Editing a minibinder against an EAL domain-containing protein

The starting design was an 80-residue minibinder that lay against an EAL domain-containing protein from the Enterobacter cloacae complex, using two strands and a helix. All structures and binding effects described here were computed with a model, not measured.

Target sequence: MSKAEQRHLHATLVRLKEAGWQIWLDDLTRELAEAFARLALPLDGVKIDRSALRERAPLAPFVQEVRAGIAQSILIEGIENSRDLARARTSGAQSGQGFLWPESRTDARVTL

Starting binder sequence: PFKVEVSEENFSINRLILIMNKKKVEIIVYDPAKNTTLRFEYEVEEDEDEDEDEKKEKRLELFLELLPEVLPFIFKNLIQ

Computed backbone of the complex, before any changes:
């Protein structure tokens, strides 16, 4: 994709947002983060894939990287236990999701 | 304060959701006012000779080719 095509895509996504749409990236992994940061799509939010909680690398620096280069609203997927929750709560992400909350399978929102 | 989100399907606004994983590239268009969900899906053909970084970049490139094809449809049919 040429630079002109990328600028056109970016502008079109901005028009979509101006029409009231939110743009979210789901399933973001550490491996893809640099590529999306380079693209600089006008994303509103990102859901970080559960693999980030399973890797030994610290979560907070990754969240900071994502916020700086990809999107301002960050949700951590795959929270299954209290250790996952503690990592997510101290990461700087705004929200989390996972099987720790049984209601996650019923499409209900829970505020802690 | 950190918040728990149980489900993303409880949207009150229109959303474009971009999904990229090991097997597919997917774009979901959700219009709650019209109770409409459109799904555009492209399965990724993997070359066993490619390493994981090459496969991931290929998925990204295919996604960027797909997205411009979807956006005109969204503007024509869902926003107008």
């Amino acid at each position: 994709m040429s630079k002109a095509e990328q600028r056109h895509l970016h502008a079109t996504l901005v028009r979509l947002k101006e029409a009231g749409w939110q743009i979210w990236l789901d399933d973001l992994t550490r491996e893809l983060a640099e590529a999306f940061a380079r693209l600089a799509l006008p994303l509103d939010g990102v859901k970080i894939d559960r693999s980030a909680l399973r890797e030994r690398a610290p979560l907070a620096p990754f969240v900071q990287e994502v916020r700086a280069g990809i999107a301002q609203s960050i949700l951590i997927e795959g929270i299954e236990n209290s250790r996952d929750l503690a990592r997510a709560r101290t990461s700087g992400a705004q929200s989390g999701q996972g099987f720790l909350w049984p209601e996650s399978r019923t499409d209900a929102r829970v505020t802690l | 304060p950190f918040k728990v989100e149980v489900s993303e399907e409880n949207f009150s606004i229109n959303r474009l959701i971009l999904i990229m994983n090991k097997k597919k590239v997917e774009i979901i268009v959700y219009d709650p006012a019209k109770n409409t969900t459109l799904r555009f899906e492209y399965e990724v053909e993997e070359d066993e000779d490619e390493d994981e970084d090459e496969k991931k970049e290929k998925r990204l490139e295919l996604f960027l080719e797909l997205l411009p094809e979807v956006l005109p449809f969204i503007f024509k049919n869902l926003i107008q």

The binder's first strand made backbone hydrogen bonds with target Gln94 and Gly96, and its second paired with target Gln22, Trp24 and Asp26. Its helix covered a largely nonpolar surface that included target Leu13, Trp21 and Leu39. Each variant was made from and compared with the reference, meaning the best design so far, initially this one.

The first variant combined Asn14Trp and Leu18Phe. Binder Asn14, in a loop, touched target Trp21 and shared a backbone hydrogen bond with Gln22. Binder Leu18, on the second strand, paired with target Trp24 and Asp26 and rested against Leu25. Predicted affinity fell sharply, and no reliable binding arrangement emerged. Either larger ring may have crowded the strand pairing.

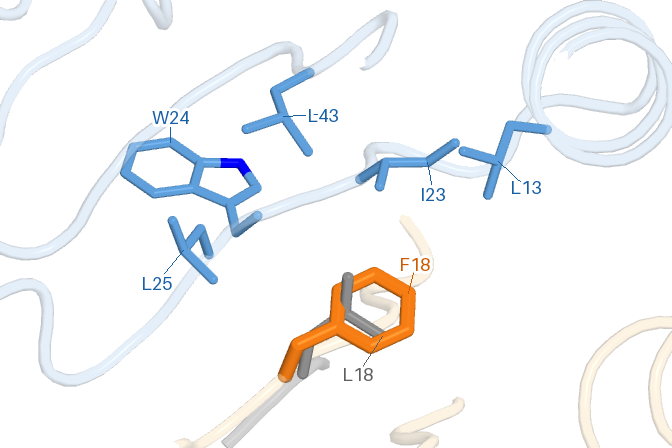
Leu18Phe, with the old side chain gray, the new one orange, and target residues including Ile23, Trp24 and Leu25 blue. Dashes in these pictures mark polar contacts in a single prediction; the description keeps to bonds found in a majority of the models.

Ser7Met and Leu71Pro changed a loop serine that hydrogen-bonded to target Asp107 and a helix leucine that lay against target Thr12 and Leu13. The variant scored below the reference, and its placement was uncertain. Methionine lacks serine's hydroxyl and proline interrupts a helix's hydrogen bonding, so either could have contributed.

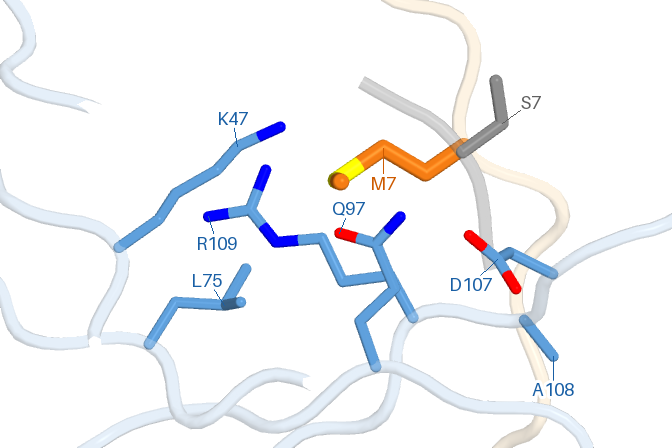
Ser7Met near target Asp107, Ala108 and Arg109.

Next came Phe2Trp with Leu16Lys. Binder Phe2, in the opening loop, nestled among target Leu85, Ala88, Arg89 and residues 93 to 96. On the second strand, binder Leu16 touched the target's own Leu16 and paired with its Gln22 and Trp24. Predicted affinity was about unchanged, and the reference was retained. The binder sat differently, with neither new residue in lasting contact, so the contacts did not explain the tie.

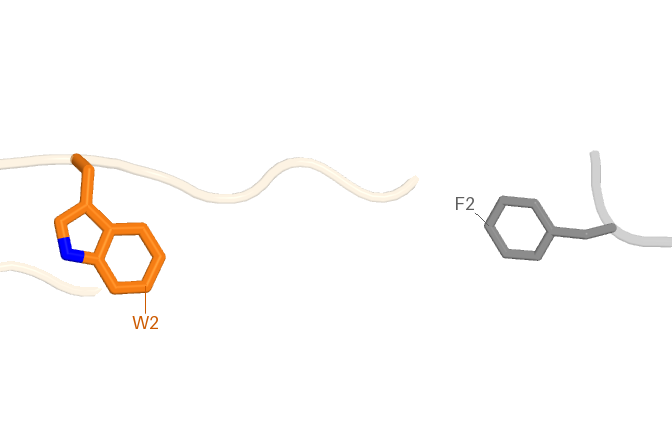
Phe2Trp, with the old binder laid onto the new pose and no target residue close enough to draw.

Arg15Ile and Met20Ala both lay on the second strand, where the arginine hydrogen-bonded to target Gln22 and the methionine leaned on target Leu32 and Phe36. The predicted effect was strongly negative, and the complex could not be modelled with confidence. Losing a polar contact, nonpolar packing or both may have been responsible.

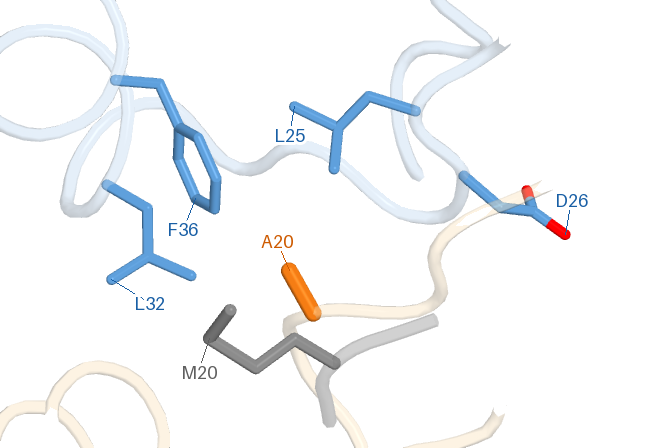
Met20Ala near target Leu25, Leu32 and Phe36.

Glu9Phe replaced a loop residue close to the similarly charged target Asp107, while Leu64Pro replaced a helix residue touching target Leu39. Together they scored far below the reference, with no dependable placement. Any relief of charge repulsion may have been outweighed by proline distorting the helix.

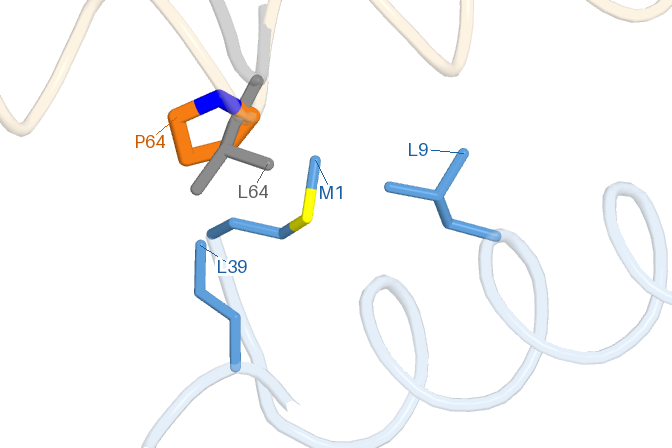
Leu64Pro, laid onto the earlier design's pose, near target Met1, Leu9 and Leu39.

Val29Leu was tried alone, at a third-strand position that touched target Trp21. Predicted affinity dropped steeply, and the new contacts could not be established. Leucine is longer than valine and favors strands less, which suggests that being nonpolar was not enough here.

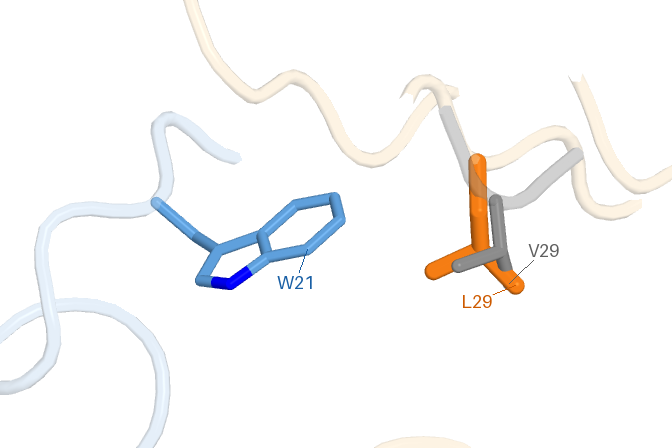
Val29Leu beside target Trp21.

Phe2Ile was paired with Glu5Ser. The phenylalanine occupied the site around target Leu85, and the first-strand glutamate touched target Leu75 and bonded through its backbone to Gly96. The predicted effect was negative, leaving the binder's position in doubt. Both replacements were smaller and may have covered less of the target.

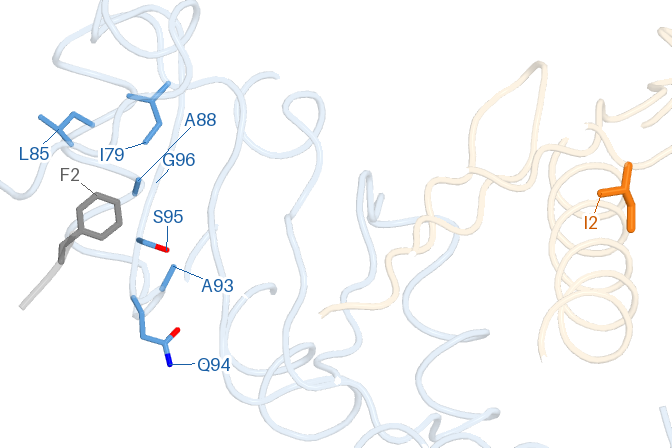
Phe2Ile, laid onto the earlier design's pose, near target Ile79, Leu85 and Ala88.

Met20Glu changed only the second-strand methionine that rested on target Leu32 and Phe36. Predicted affinity fell, and no convincing complex was found. Burying a carboxylate strips away its water, a cost that these nonpolar neighbors probably could not repay.

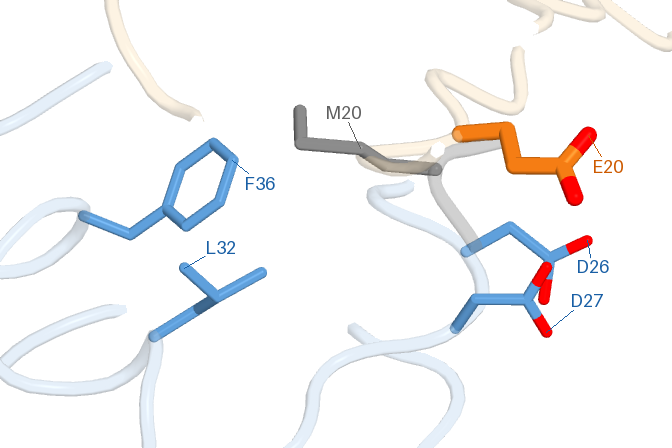
Met20Glu near target Asp26, Asp27, Leu32 and Phe36.

Val29His returned to the strand valine beside target Trp21. It scored far below the reference and could not be placed reliably. Since leucine and histidine had both fared badly, the position seemed to need valine's compact, branched shape, whether for the contact or for the binder's own fold.

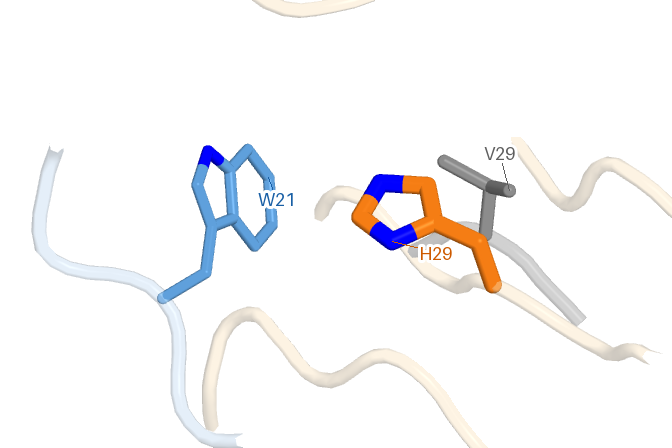
Val29His beside target Trp21.

Phe2Tyr added a hydroxyl to the ring near target Leu85, and Leu67Tyr enlarged a helix residue lying against target Leu9 and Leu13. The predicted effect was large and negative, with the binding geometry unresolved. Extra bulk or a buried hydroxyl could have been costly at either site.

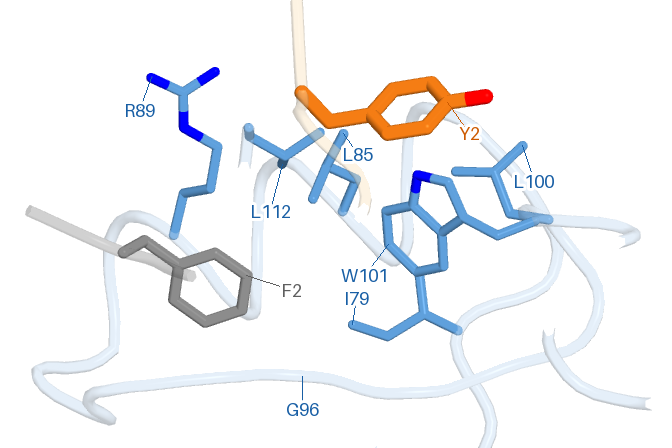
Phe2Tyr, laid onto the earlier design's pose, near target Ile79, Leu85 and Trp101.

Leu71Trp put the largest side chain on the helix where leucine met target Thr12 and Leu13. Predicted affinity fell a long way, and no trustworthy arrangement remained. The indole ring was probably too big for the space between the binder and target helices.

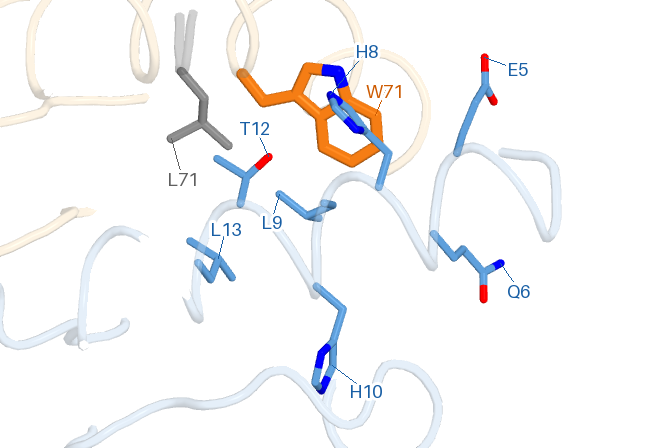
Leu71Trp near target Leu9, Thr12 and Leu13.

Met20Ile and Leu64Val altered the strand contact with target Leu32 and Phe36 and the helix contact with target Leu39, keeping both residues nonpolar. This variant scored below the reference, and its contacts were uncertain. Both new side chains branch next to the backbone and reach less far, which may have loosened the packing.

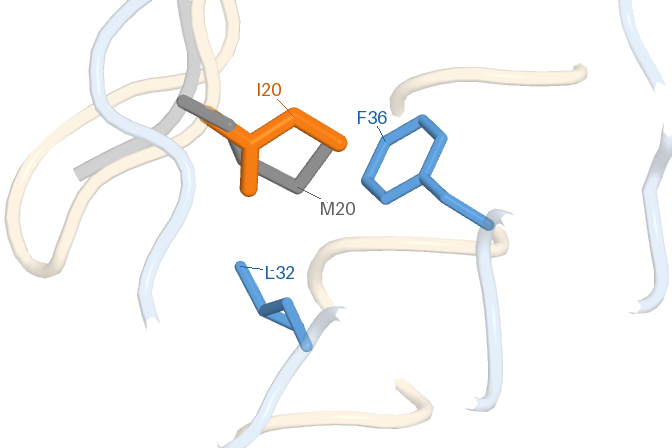
Met20Ile near target Leu32 and Phe36.

Lys56Arg changed a helix lysine that lay against target Glu31 and Leu32 and formed a salt bridge with the glutamate. Predicted affinity rose sharply, and this variant became the reference. Arginine kept those contacts, while on the second strand binder Ile17 gained packing with target Asp26, and binder Leu18 with target Ile23. Its broader charged group may have helped seat the binder, though the unchanged local contacts did not explain so large a gain.

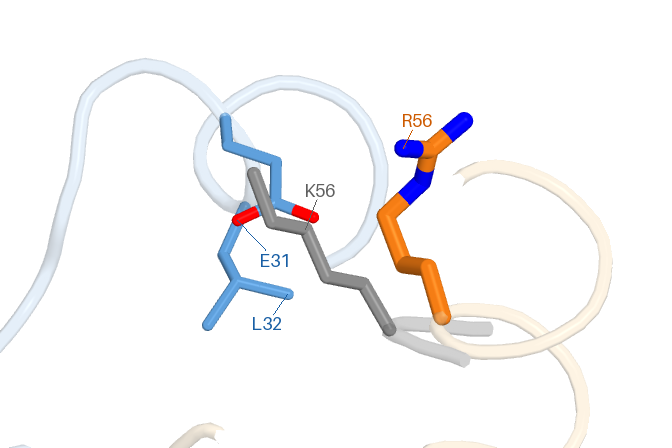
Lys56Arg near target Glu31 and Leu32.

With Arg56 in place, Lys3Thr and Ile19Lys were added. The first-strand lysine made backbone hydrogen bonds with target Gln94 and Gly96, and the second-strand isoleucine only grazed target Asp26 and Asp27. The predicted effect was positive, and both edits joined the reference. Binder Thr3 preserved the backbone bonds, and Lys19 settled against target Asp26. Binder Phe2 and Val4 gained backbone bonds to target Leu112 and Val110, respectively, and Val4 recovered its packing against that leucine. Threonine's preference for strands or lysine's charge near acidic residues could have helped, but neither edit was tested alone.

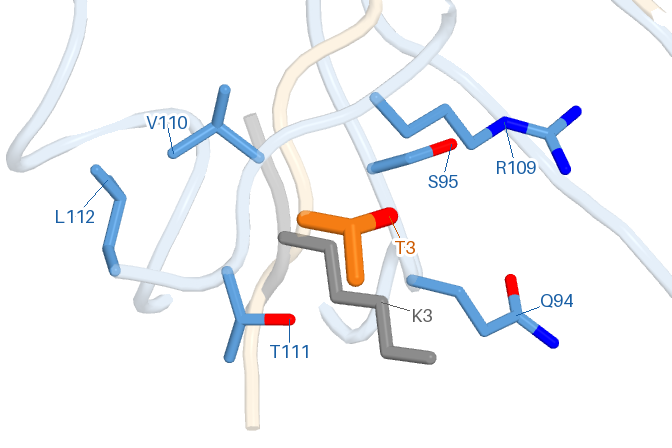
Lys3Thr near target Gln94, Ser95, Val110 and Leu112.

Asn14Ser shortened the loop residue that touched target Trp21 and bonded to the backbone of Gln22. It scored about level with the reference and was not kept. Serine made the same contacts, suggesting that asparagine's side-chain amide contributed little.

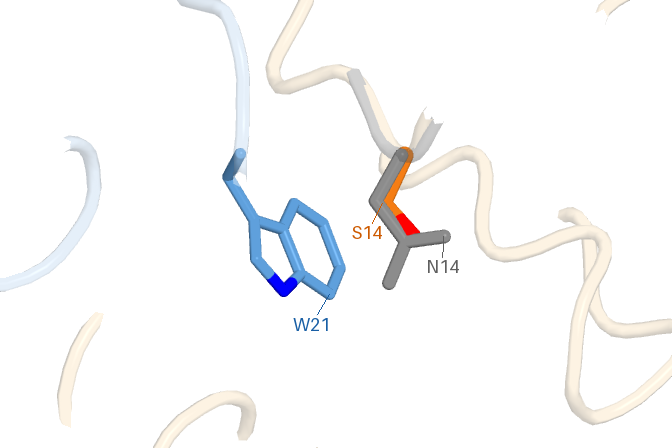
Asn14Ser beside target Trp21.

Lys55Arg changed a helix residue that had no persistent contact with the target. The predicted effect was roughly neutral, so the reference stood. Arginine found no lasting partner either, probably explaining why the exchange that helped at neighboring position 56 did little here.

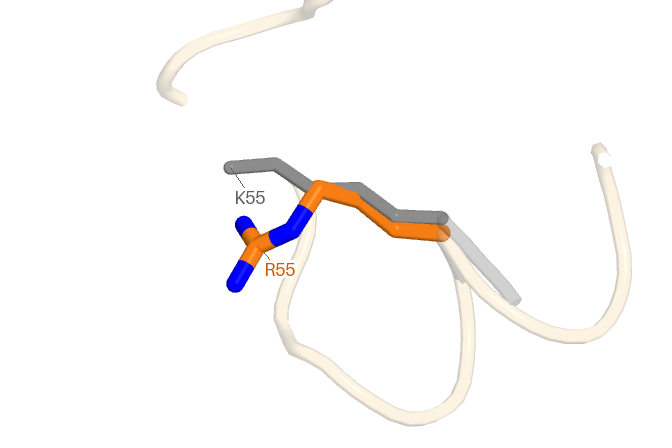
Lys55Arg, with no target residue close enough to draw.

Arg15Ile was then made on its own. In the reference, this second-strand arginine hydrogen-bonded to target Gln22 and lay against Trp24, but also sat near the target's positive Lys47 and Arg109. Predicted affinity fell. Isoleucine only brushed target Trp21, Gln22 and Trp24, and binder Asn10 lost contacts with target Asp107 and Ala108, although binder Val6 gained one with target Trp101. Arginine's hydrogen bond and packing apparently outweighed any charge repulsion.

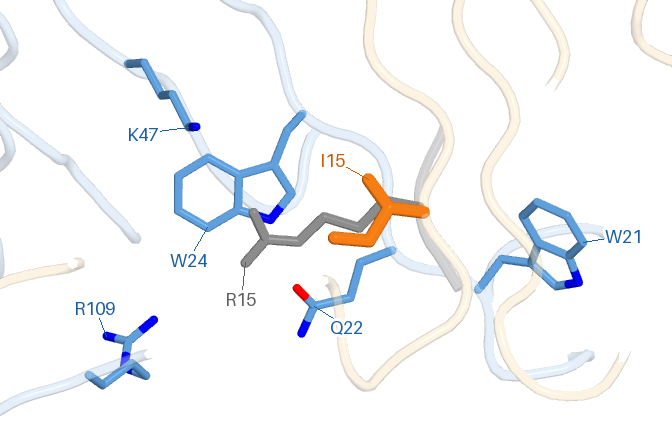
Arg15Ile near target Gln22, Trp24, Lys47 and Arg109.

The best design overall carried Lys3Thr, Ile19Lys and Lys56Arg. It scored far above the starting design, with a confidently predicted interface. In this model, binder Arg56 still rested on target Leu32, but the salt bridge to target Glu31 came from binder Arg59.

Final binder sequence: PFTVEVSEENFSINRLILKMNKKKVEIIVYDPAKNTTLRFEYEVEEDEDEDEDEKREKRLELFLELLPEVLPFIFKNLIQ

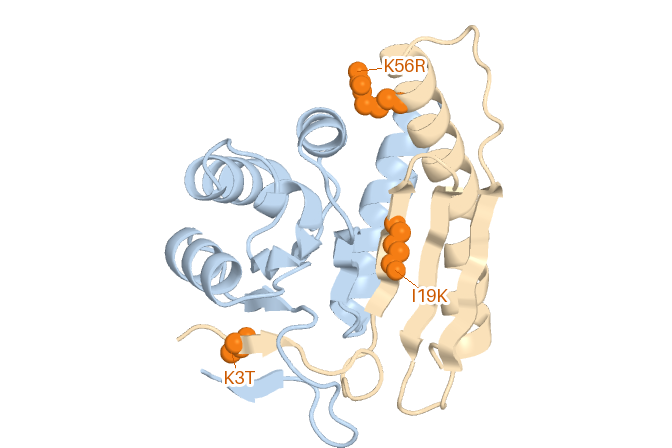
The final complex, with the target pale blue, the binder pale orange, and the side chains changed by Lys3Thr, Ile19Lys and Lys56Arg as orange spheres.

The predictions favored a binder that paired its backbone with the target's in two places: positions 2 to 7 along target Gln94, Gly96 and the C-terminal stretch, and positions 14 to 18 along target Gln22 to Asp26. Closely fitted nonpolar side chains surrounded these strands. Single edits supported a flexible methionine at binder position 20 against target Leu32 and Phe36, a compact valine at 29 against target Trp21, and leucine at 71 against target Thr12 and Leu13. Binder Phe2, Leu18, Leu64 and Leu67 also lined the interface, though they were only edited in pairs.

Among polar residues, the predictions favored arginine at binder positions 15 and 56, and threonine at 3 together with lysine at 19, while position 14 accepted asparagine or serine. They argued against extra bulk at 29 or 71 and a negative charge at 20. On the weaker evidence of paired edits, they also disfavored proline in the helix and aromatic rings at 14, 18 or 67.